# Editing a nanobody against a DUF5085 family protein

The target is a DUF5085 family protein from Cohnella.

Target sequence: MKEVNGIAQLGEIIDYKNKITELILSDADLCKALYYSENNFLDQPEISDSALLLYSKVFPYLFVPKVETVPSTFLTVSAGGYSKVHDVYHSGLIIIRIFTHRDLHRTSYEYTRTDYVMRKMDGFLSNAKGFGIGRLQFNEMNPLTVNEDYQGVYLQYKCVDFN

Starting nanobody, numbered sequentially rather than by an antibody scheme: QVQLVESGGGLVQPGGSLRLSCAASGFTLRKTIMSWVRQAPGEGFEWVSSIFRTGLTFDGDSAKGRFTTSRDDAKNTLYLQMSNLQPEDTGVYYCATTRIRNDLPRYGSWGQGTQVTVSS

In silico complex, binder last:
């Protein structure tokens, strides 16, 4: 897995995405934040089937909601950032986008819904080695505006186990 | 009532292979995150691997490239196929139910364990 190879490194990024997606869907509190529209989402019951969130709230690609989409918080997991460095490869990035409908940012807690999800994602990705995914280094976080109804942040992590 | 019974341990030479089994009763394995955890003599517990409900596996450093976790839904049984065993792999191997809490795996029910000894 740690052989330096362009094809193998691409395969490793795909594996990272799949594992990160699985971790998201396995965290009960994170799933509540994505599933419930209530301001007190953590006080709601654990959902019994988090698989329902895949391709509805959690997307392993660059999803953009339509105007008629029910107000939600969305989480996307994507990959990018391959580039040449002195004719040698290449760092891959895992890119997390978290964006929330304008009406759902406020919560019953001392943080916005987007901030909650962001902190949970950073917790996972900063501990990725402990989950057997390899090592991810935080690269950057910036605000994100998807459209007039959805705002949030994106996070980028470098995949450091490619070599 | 939840029960987990590990088996398949034993004495093996370095470089050898073993297949551990974990028979579950009282719950459906496929609906639960399951982990293999080991403890060497005088050491703490070390996470070996996990299998999630979808069948996707997560492997600790000690398992990568050598151990494969799988399950047989019809038999409600979890497996750990170990190859190229080394003396450092000696210990008691447990299967455990697992939940993700505070961004970390947390173990619920455990089996009694099965001893794996790797020596020449």
């Amino acid at each position: 897995m740690k052989e330096v190879n362009g094809i193998a490194q691409l395969g490793e990024i795909i594996d990272y995405k799949n594992k990160i997606t699985e971790l998201i869907l396995s965290d009960a509190d994170l799933c509540k934040a994505l599933y419930y529209s209530e301001n007190n989402f953590l006080d709601q019951p654990e959902i019994s089937d988090s698989a329902l969130l895949l391709y509805s709230k959690v997307f392993p690609y660059l999803f953009v909601p339509k105007v008629e989409t029910v107000p939600s918080t969305f989480l996307t997991v994507s990959a990018g950032g391959y580039s040449k460095v002195h004719d040698v490869y290449h760092s891959g990035l895992i890119i997390i986008r978290i964006f929330t409908h304008r009406d759902l940012h406020r919560t019953s807690y001392e943080y916005t819904r987007t901030d909650y999800v962001m902190r949970k994602m950073d917790g996972f990705l900063s501990n990725a080695k402990g989950f057997g995914i390899g090592r991810l280094q935080f690269n950057e976080m910036n605000p994100l505006t998807v459209n007039e109804d959805y705002q949030g942040v994106y996070l980028q992590y470098k995949c450091v186990d490619f070599n | 009532q939840v029960q987990l019974v590990e088996s398949g341990g034993g004495l093996v030479q370095p470089g050898g292979s073993l297949r551990l089994s974990c028979a579950a009763s009282g719950f459906t394995l496929r609906k639960t995150i399951m982990s293999w955890v080991r403890q060497a003599p005088g050491e703490g517990f070390e996470w070996v691997s996990s299998i999630f409900r979808t069948g996707l596996t997560f492997d600790g450093d000690s398992a990568k490239g050598r151990f494969t976790t799988s399950r047989d839904d019809a038999k409600n049984t979890l497996y750990l196929q170990m190859s190229n065993l080394q003396p450092e792999d000696t210990g008691v191997y447990y299967c455990a139910t697992t939940r993700i809490r505070n961004d970390l795996p947390r173990y619920g029910s455990w089996g009694q364990g099965t001893q794996v000894t790797v020596s020449s």

All structures and binding changes here are computed predictions, not laboratory observations.

## The CDR2 and CDR3 loops

What happens if the binder takes two edits, leucine 56 to tyrosine in CDR2 and arginine 99 to lysine in CDR3?

Prediction: Affinity is much lower. Originally, Leu56 rests against target Asn18, Lys19 and Glu22, and Arg99 forms a salt bridge with target Glu46. The edited binder cannot be placed reliably, so either edit could be responsible. The start remains the running best.

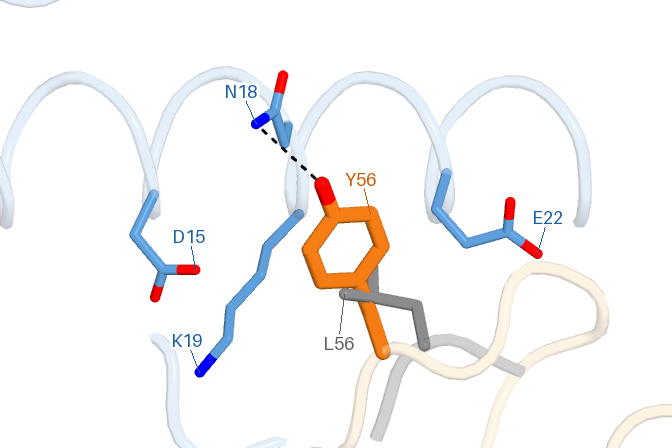
Leucine 56 to tyrosine near target Asn18, Lys19 and Glu22, with the old side chain gray, the new one orange and target residues blue. Here and below, any dashes link polar atoms that lie close in one sampled model; the text counts only contacts that most of the models share.

How does aspartate 103 to glutamine, in CDR3, fare?

Prediction: The edit greatly boosts binding. Asp103 pairs with target Lys120 but sits near another negative charge, target Asp27. Neutral Gln103 hydrogen-bonds to Asp27 and lies against target Lys120, Gly123 and Phe124. Relieving the repulsion probably outweighs losing the salt bridge. This design becomes the running best.

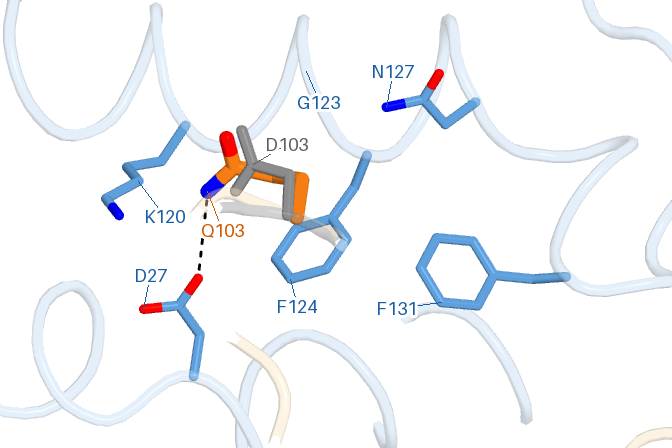
Aspartate 103 to glutamine among target Asp27, Lys120, Gly123 and Phe124.

What about isoleucine 100 to leucine with asparagine 102 to aspartate, both in CDR3?

Prediction: Affinity is lower. Leu100 keeps isoleucine's contacts with target Ser26, Phe124 and Phe131 and adds Leu23, Asp27 and Ala28. Asp102 forms a salt bridge with target Lys120, which Asn102 only grazes. However, binder Gln103 loses its hydrogen bond to Asp27. New contacts do not guarantee a gain, and the pair is dropped.

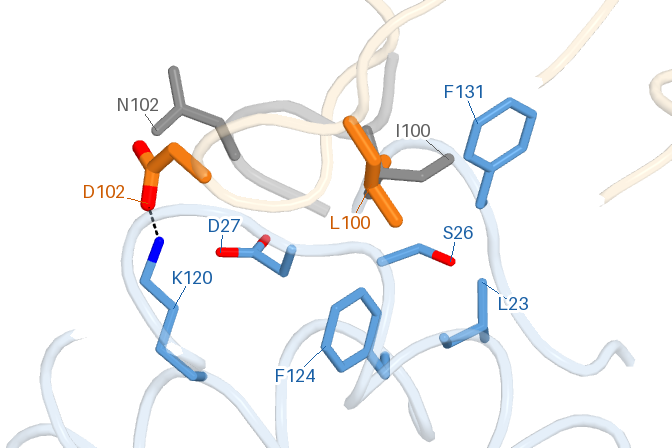
Isoleucine 100 to leucine and asparagine 102 to aspartate, with target Asp27, Lys120, Phe124 and Phe131.

What does arginine 99 to lysine do alone?

Prediction: It diminishes binding, so arginine stays. In the running best, Arg99 has no lasting contact with the target, and lysine makes none either. The contacts leave this loss unexplained.

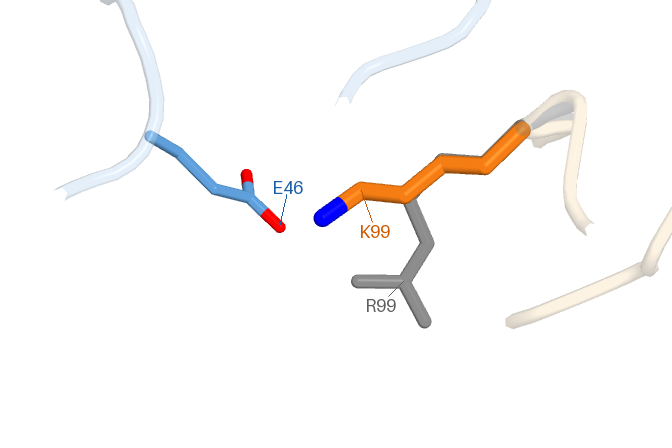
Arginine 99 to lysine, shown with target Glu46.

## CDR2 and the helix around target Glu22

How does the binder respond to leucine 56 to alanine?

Prediction: Affinity is far lower. Leu56 lies against target Lys19 and Glu22, whose side chains offer nonpolar stems beneath their charged tips. Alanine appears too short to cover them and makes no steady contact. Some CDR3 contacts also shift. Leucine is retained.

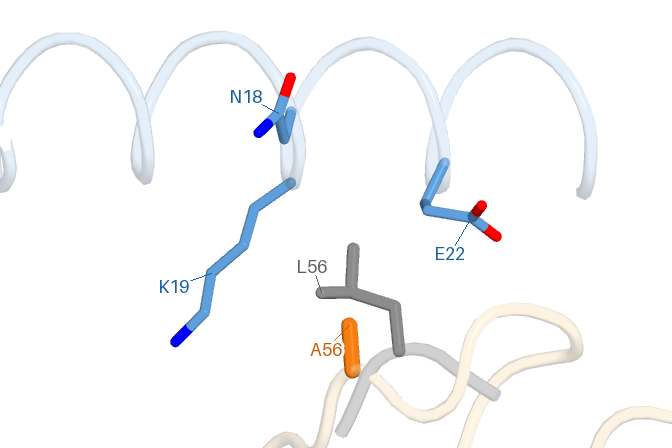
Leucine 56 to alanine beside target Asn18, Lys19 and Glu22.

What follows from isoleucine 33 to histidine in CDR1, together with phenylalanine 52 to histidine in CDR2?

Prediction: Binding is sharply diminished. Ile33 only brushes target Ser26, whereas Phe52 sits on target Glu22, Leu23 and Ser26. A smaller, more polar ring may cover that patch poorly, but no dependable complex emerges and the edits cannot be separated. Neither is kept.

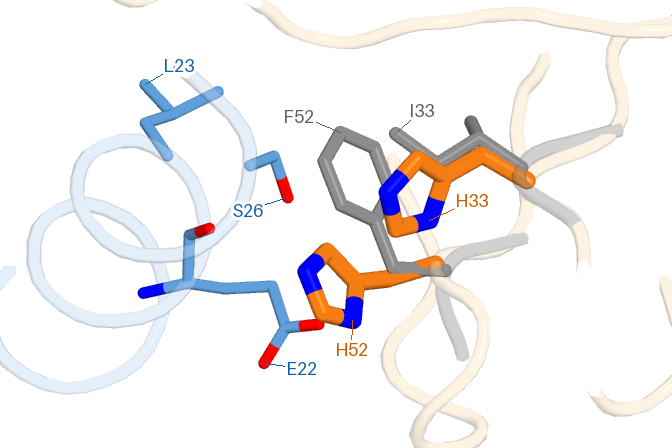
Phenylalanine 52 to histidine and isoleucine 33 to histidine, laid onto the earlier pose with target Glu22, Leu23 and Ser26.

And phenylalanine 58 to tryptophan in CDR2, with asparagine 102 to lysine in CDR3?

Prediction: Affinity is again much lower, and both edits are discarded. Phe58 nestles among target Lys19, Glu22, Leu23, Phe131 and Ile133, while Asn102 scarcely reaches target Lys120. Tryptophan might crowd its site, or lysine might repel Lys120. With the binder's position uncertain, both ideas remain conjecture.

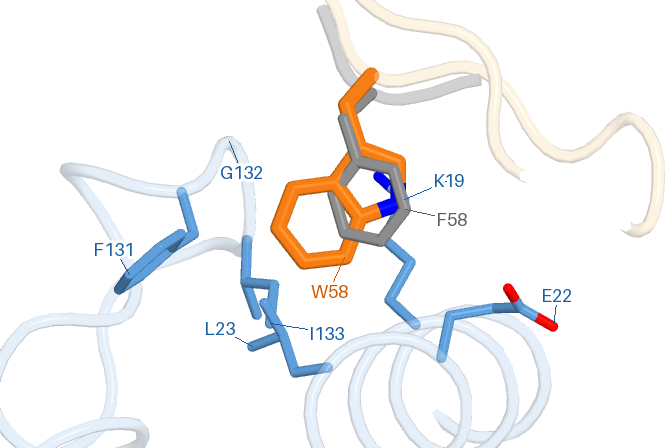
Phenylalanine 58 to tryptophan near target Leu23, Phe131 and Ile133.

## Around target Phe131

What is the effect of isoleucine 100 to leucine by itself?

Prediction: Affinity is lower, so isoleucine stays. Both side chains touch target Ser26, Phe124 and Phe131, and the contacts offer no explanation. Isoleucine branches closer to the backbone, which may suit this surface or the loop's shape better.

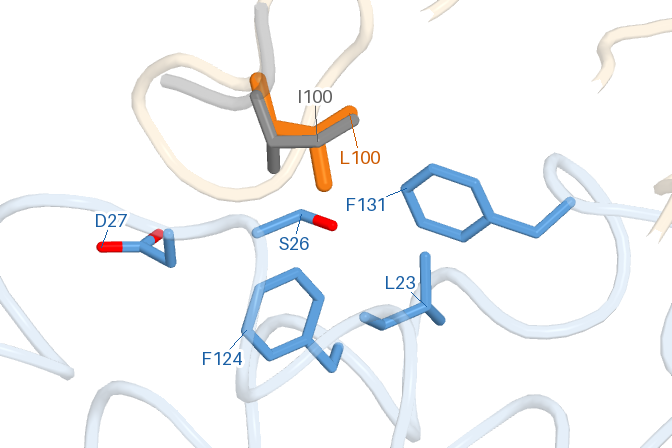
Isoleucine 100 to leucine against target Ser26, Phe124 and Phe131.

What comes of threonine 54 to serine in CDR2, plus proline 105 to leucine in CDR3?

Prediction: Together they boost binding. Ser54 keeps threonine's hydrogen bond to target Glu22, trading its packing there for a second bond involving the backbone. Leu105, like proline, rests on target Phe131, and binder Gln103 gains a backbone hydrogen bond to target Asn127. Neither edit can take sole credit, and both enter the running best.

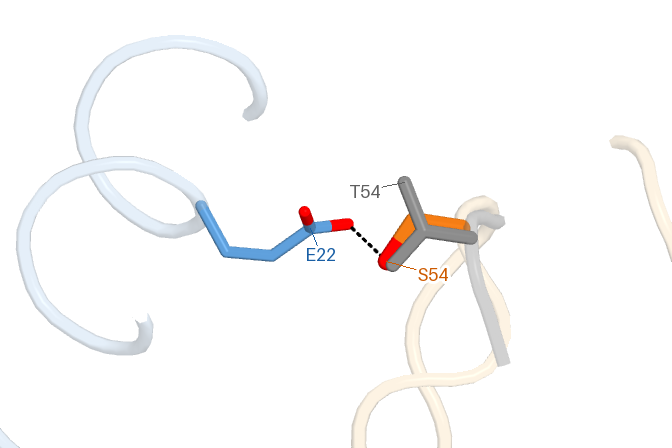
Threonine 54 to serine next to target Glu22.

How does phenylalanine 58 to tryptophan fare alongside leucine 104 to asparagine in CDR3?

Prediction: Affinity is far lower, with no trustworthy binding arrangement. In the running best, Phe58 contacts target Lys19, Glu22, Leu23 and Phe131, while Leu104 just skims target Asn127 and Phe131. Two large losses now share Trp58, suggesting excess bulk, though it is never tested alone. The pair is set aside.

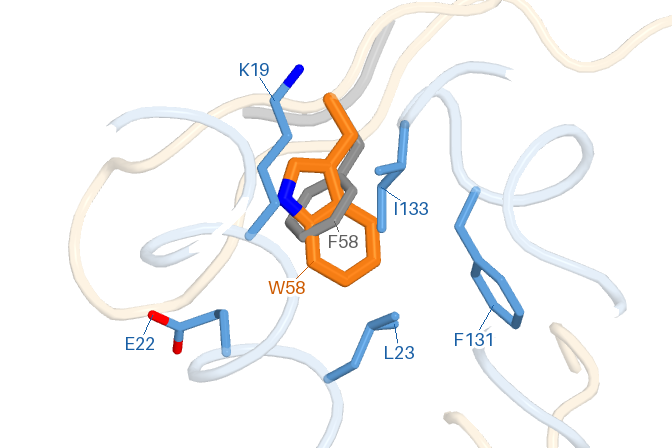
Phenylalanine 58 to tryptophan with target Lys19, Glu22, Leu23 and Phe131.

## Packing and hydrogen bonds across the loops

What does leucine 56 to phenylalanine bring?

Prediction: Binding is diminished. The ring meets the same target residues as leucine, Asn18, Lys19 and Glu22, but binder Ser54 loses its backbone hydrogen bond to Glu22. Since alanine also fares worse, this site seems to favor a medium-sized side chain. Leucine remains.

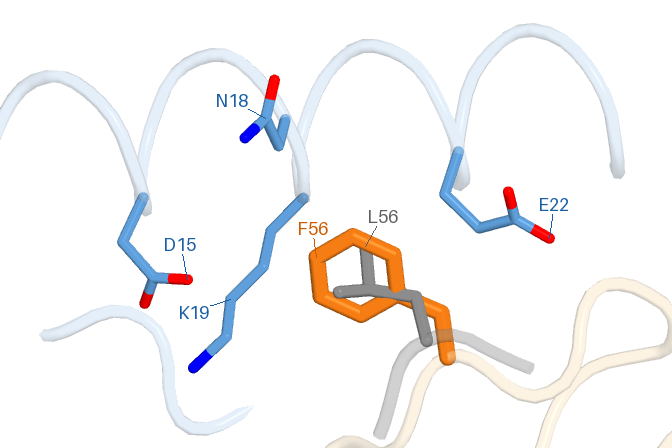
Leucine 56 to phenylalanine beside target Asn18, Lys19 and Glu22.

What happens with glutamine 103 to serine?

Prediction: Affinity is essentially unchanged. Serine gives up the hydrogen bonds to target Asp27 and Asn127, but bonds to the backbone of target Lys120 and still touches Gly123 and Phe124. Glutamine's particular bonds therefore seem replaceable by those of another neutral polar residue. The running best keeps glutamine.

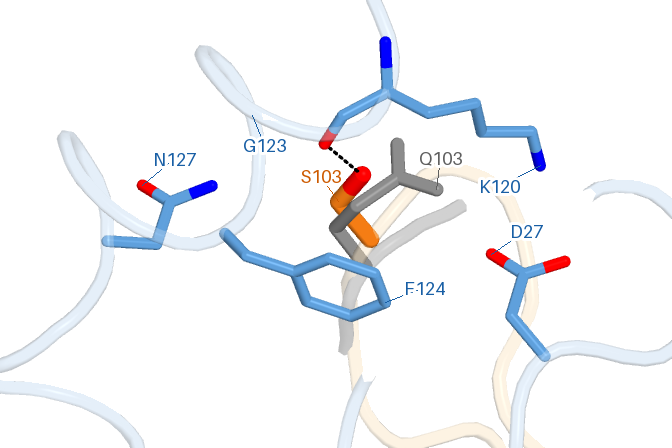
Glutamine 103 to serine among target Asp27, Lys120, Gly123 and Phe124.

What about isoleucine 33 to leucine with arginine 53 to alanine, the latter in CDR2?

Prediction: Affinity is much lower. Arg53 hydrogen-bonds to target Ser50 and the backbone of target Leu25, and alanine does neither. Position 33 loses its faint contact with target Ser26, and binder Ser54 its backbone bond to Glu22. Removing arginine is the likelier cause, though this is not isolated. Both edits are dropped.

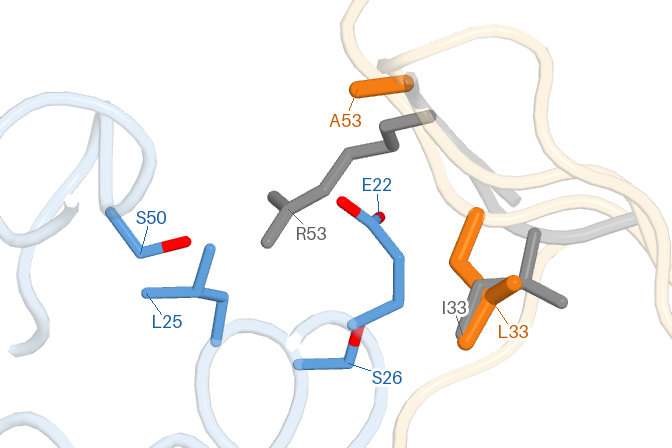
Arginine 53 to alanine and isoleucine 33 to leucine, with target Leu25, Ser26 and Ser50.

How does glutamine 103 to glycine compare with the running best?

Prediction: It diminishes binding and is not kept. The backbone hydrogen bond to target Asn127 survives, but contacts with target Asp27, Lys120, Gly123 and Phe124 vanish. Serine's result suggests that a small side chain suffices here, while glycine leaves the patch bare and may loosen the loop.

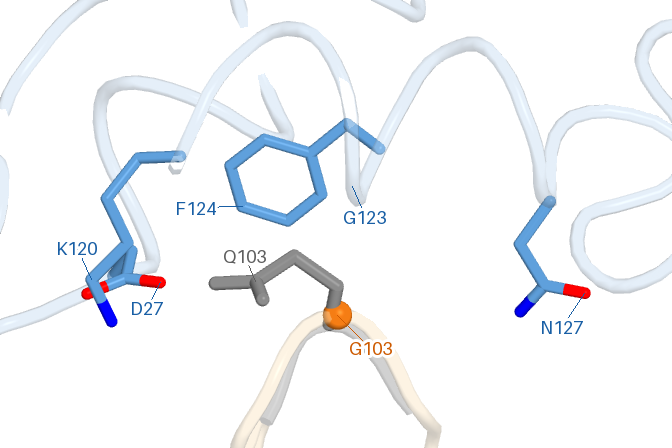
Glutamine 103 to glycine near target Lys120, Phe124 and Asn127.

What does aspartate 59 to threonine do in CDR2?

Prediction: Affinity is about the same. Both residues make only glancing contact with target Phe131 and Gly132, which may be why removing the charge matters little. Aspartate stays.

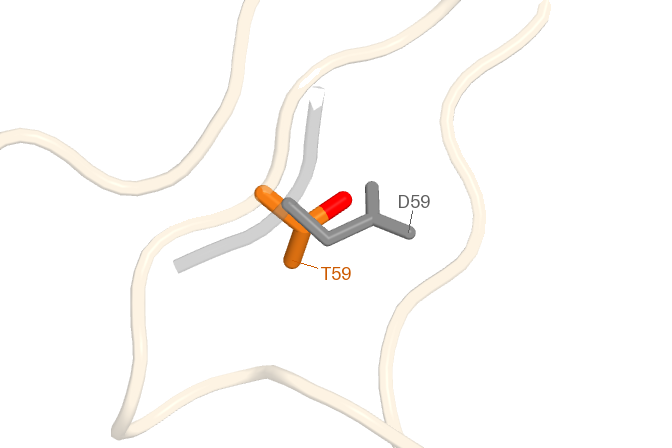
Aspartate 59 to threonine, with no target residue close enough to draw.

## What this target wants

The best design overall carries aspartate 103 to glutamine, threonine 54 to serine and proline 105 to leucine. Its predicted affinity is much higher than that of the start.

Final sequence: QVQLVESGGGLVQPGGSLRLSCAASGFTLRKTIMSWVRQAPGEGFEWVSSIFRSGLTFDGDSAKGRFTTSRDDAKNTLYLQMSNLQPEDTGVYYCATTRIRNQLLRYGSWGQGTQVTVSS

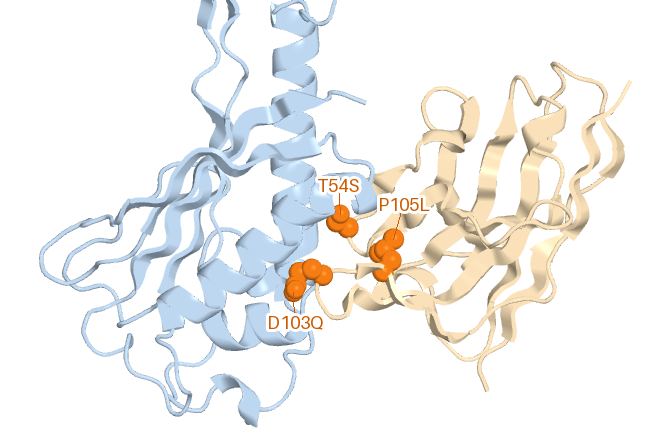
The final complex, with the target pale blue, the binder pale orange and side chains that differ from the start as orange spheres.

The predictions favor nonpolar cover along the target helix from Asn18 to Ser26, supplied by binder Phe52, Leu56 and Phe58. Binder Trp47, Phe58, Ile100 and Leu105 gather around target Phe131. Leucine is preferred at 56 over alanine or phenylalanine, and isoleucine at 100 over leucine.

Polar contacts complete the modelled interface. Binder Arg53 bonds to target Leu25 and Ser50, Ser54 to Glu22, and the framework residues Asp61 and Lys64 to Lys129 and Gly132, respectively. Position 103 favors a neutral polar side chain, glutamine or serine.

The predictions argue against aspartate at 103, close to target Asp27, and also against glycine there or lysine at 99. Histidine at 52, alanine at 53, tyrosine at 56 and tryptophan at 58 warrant caution, although each appears only alongside another edit.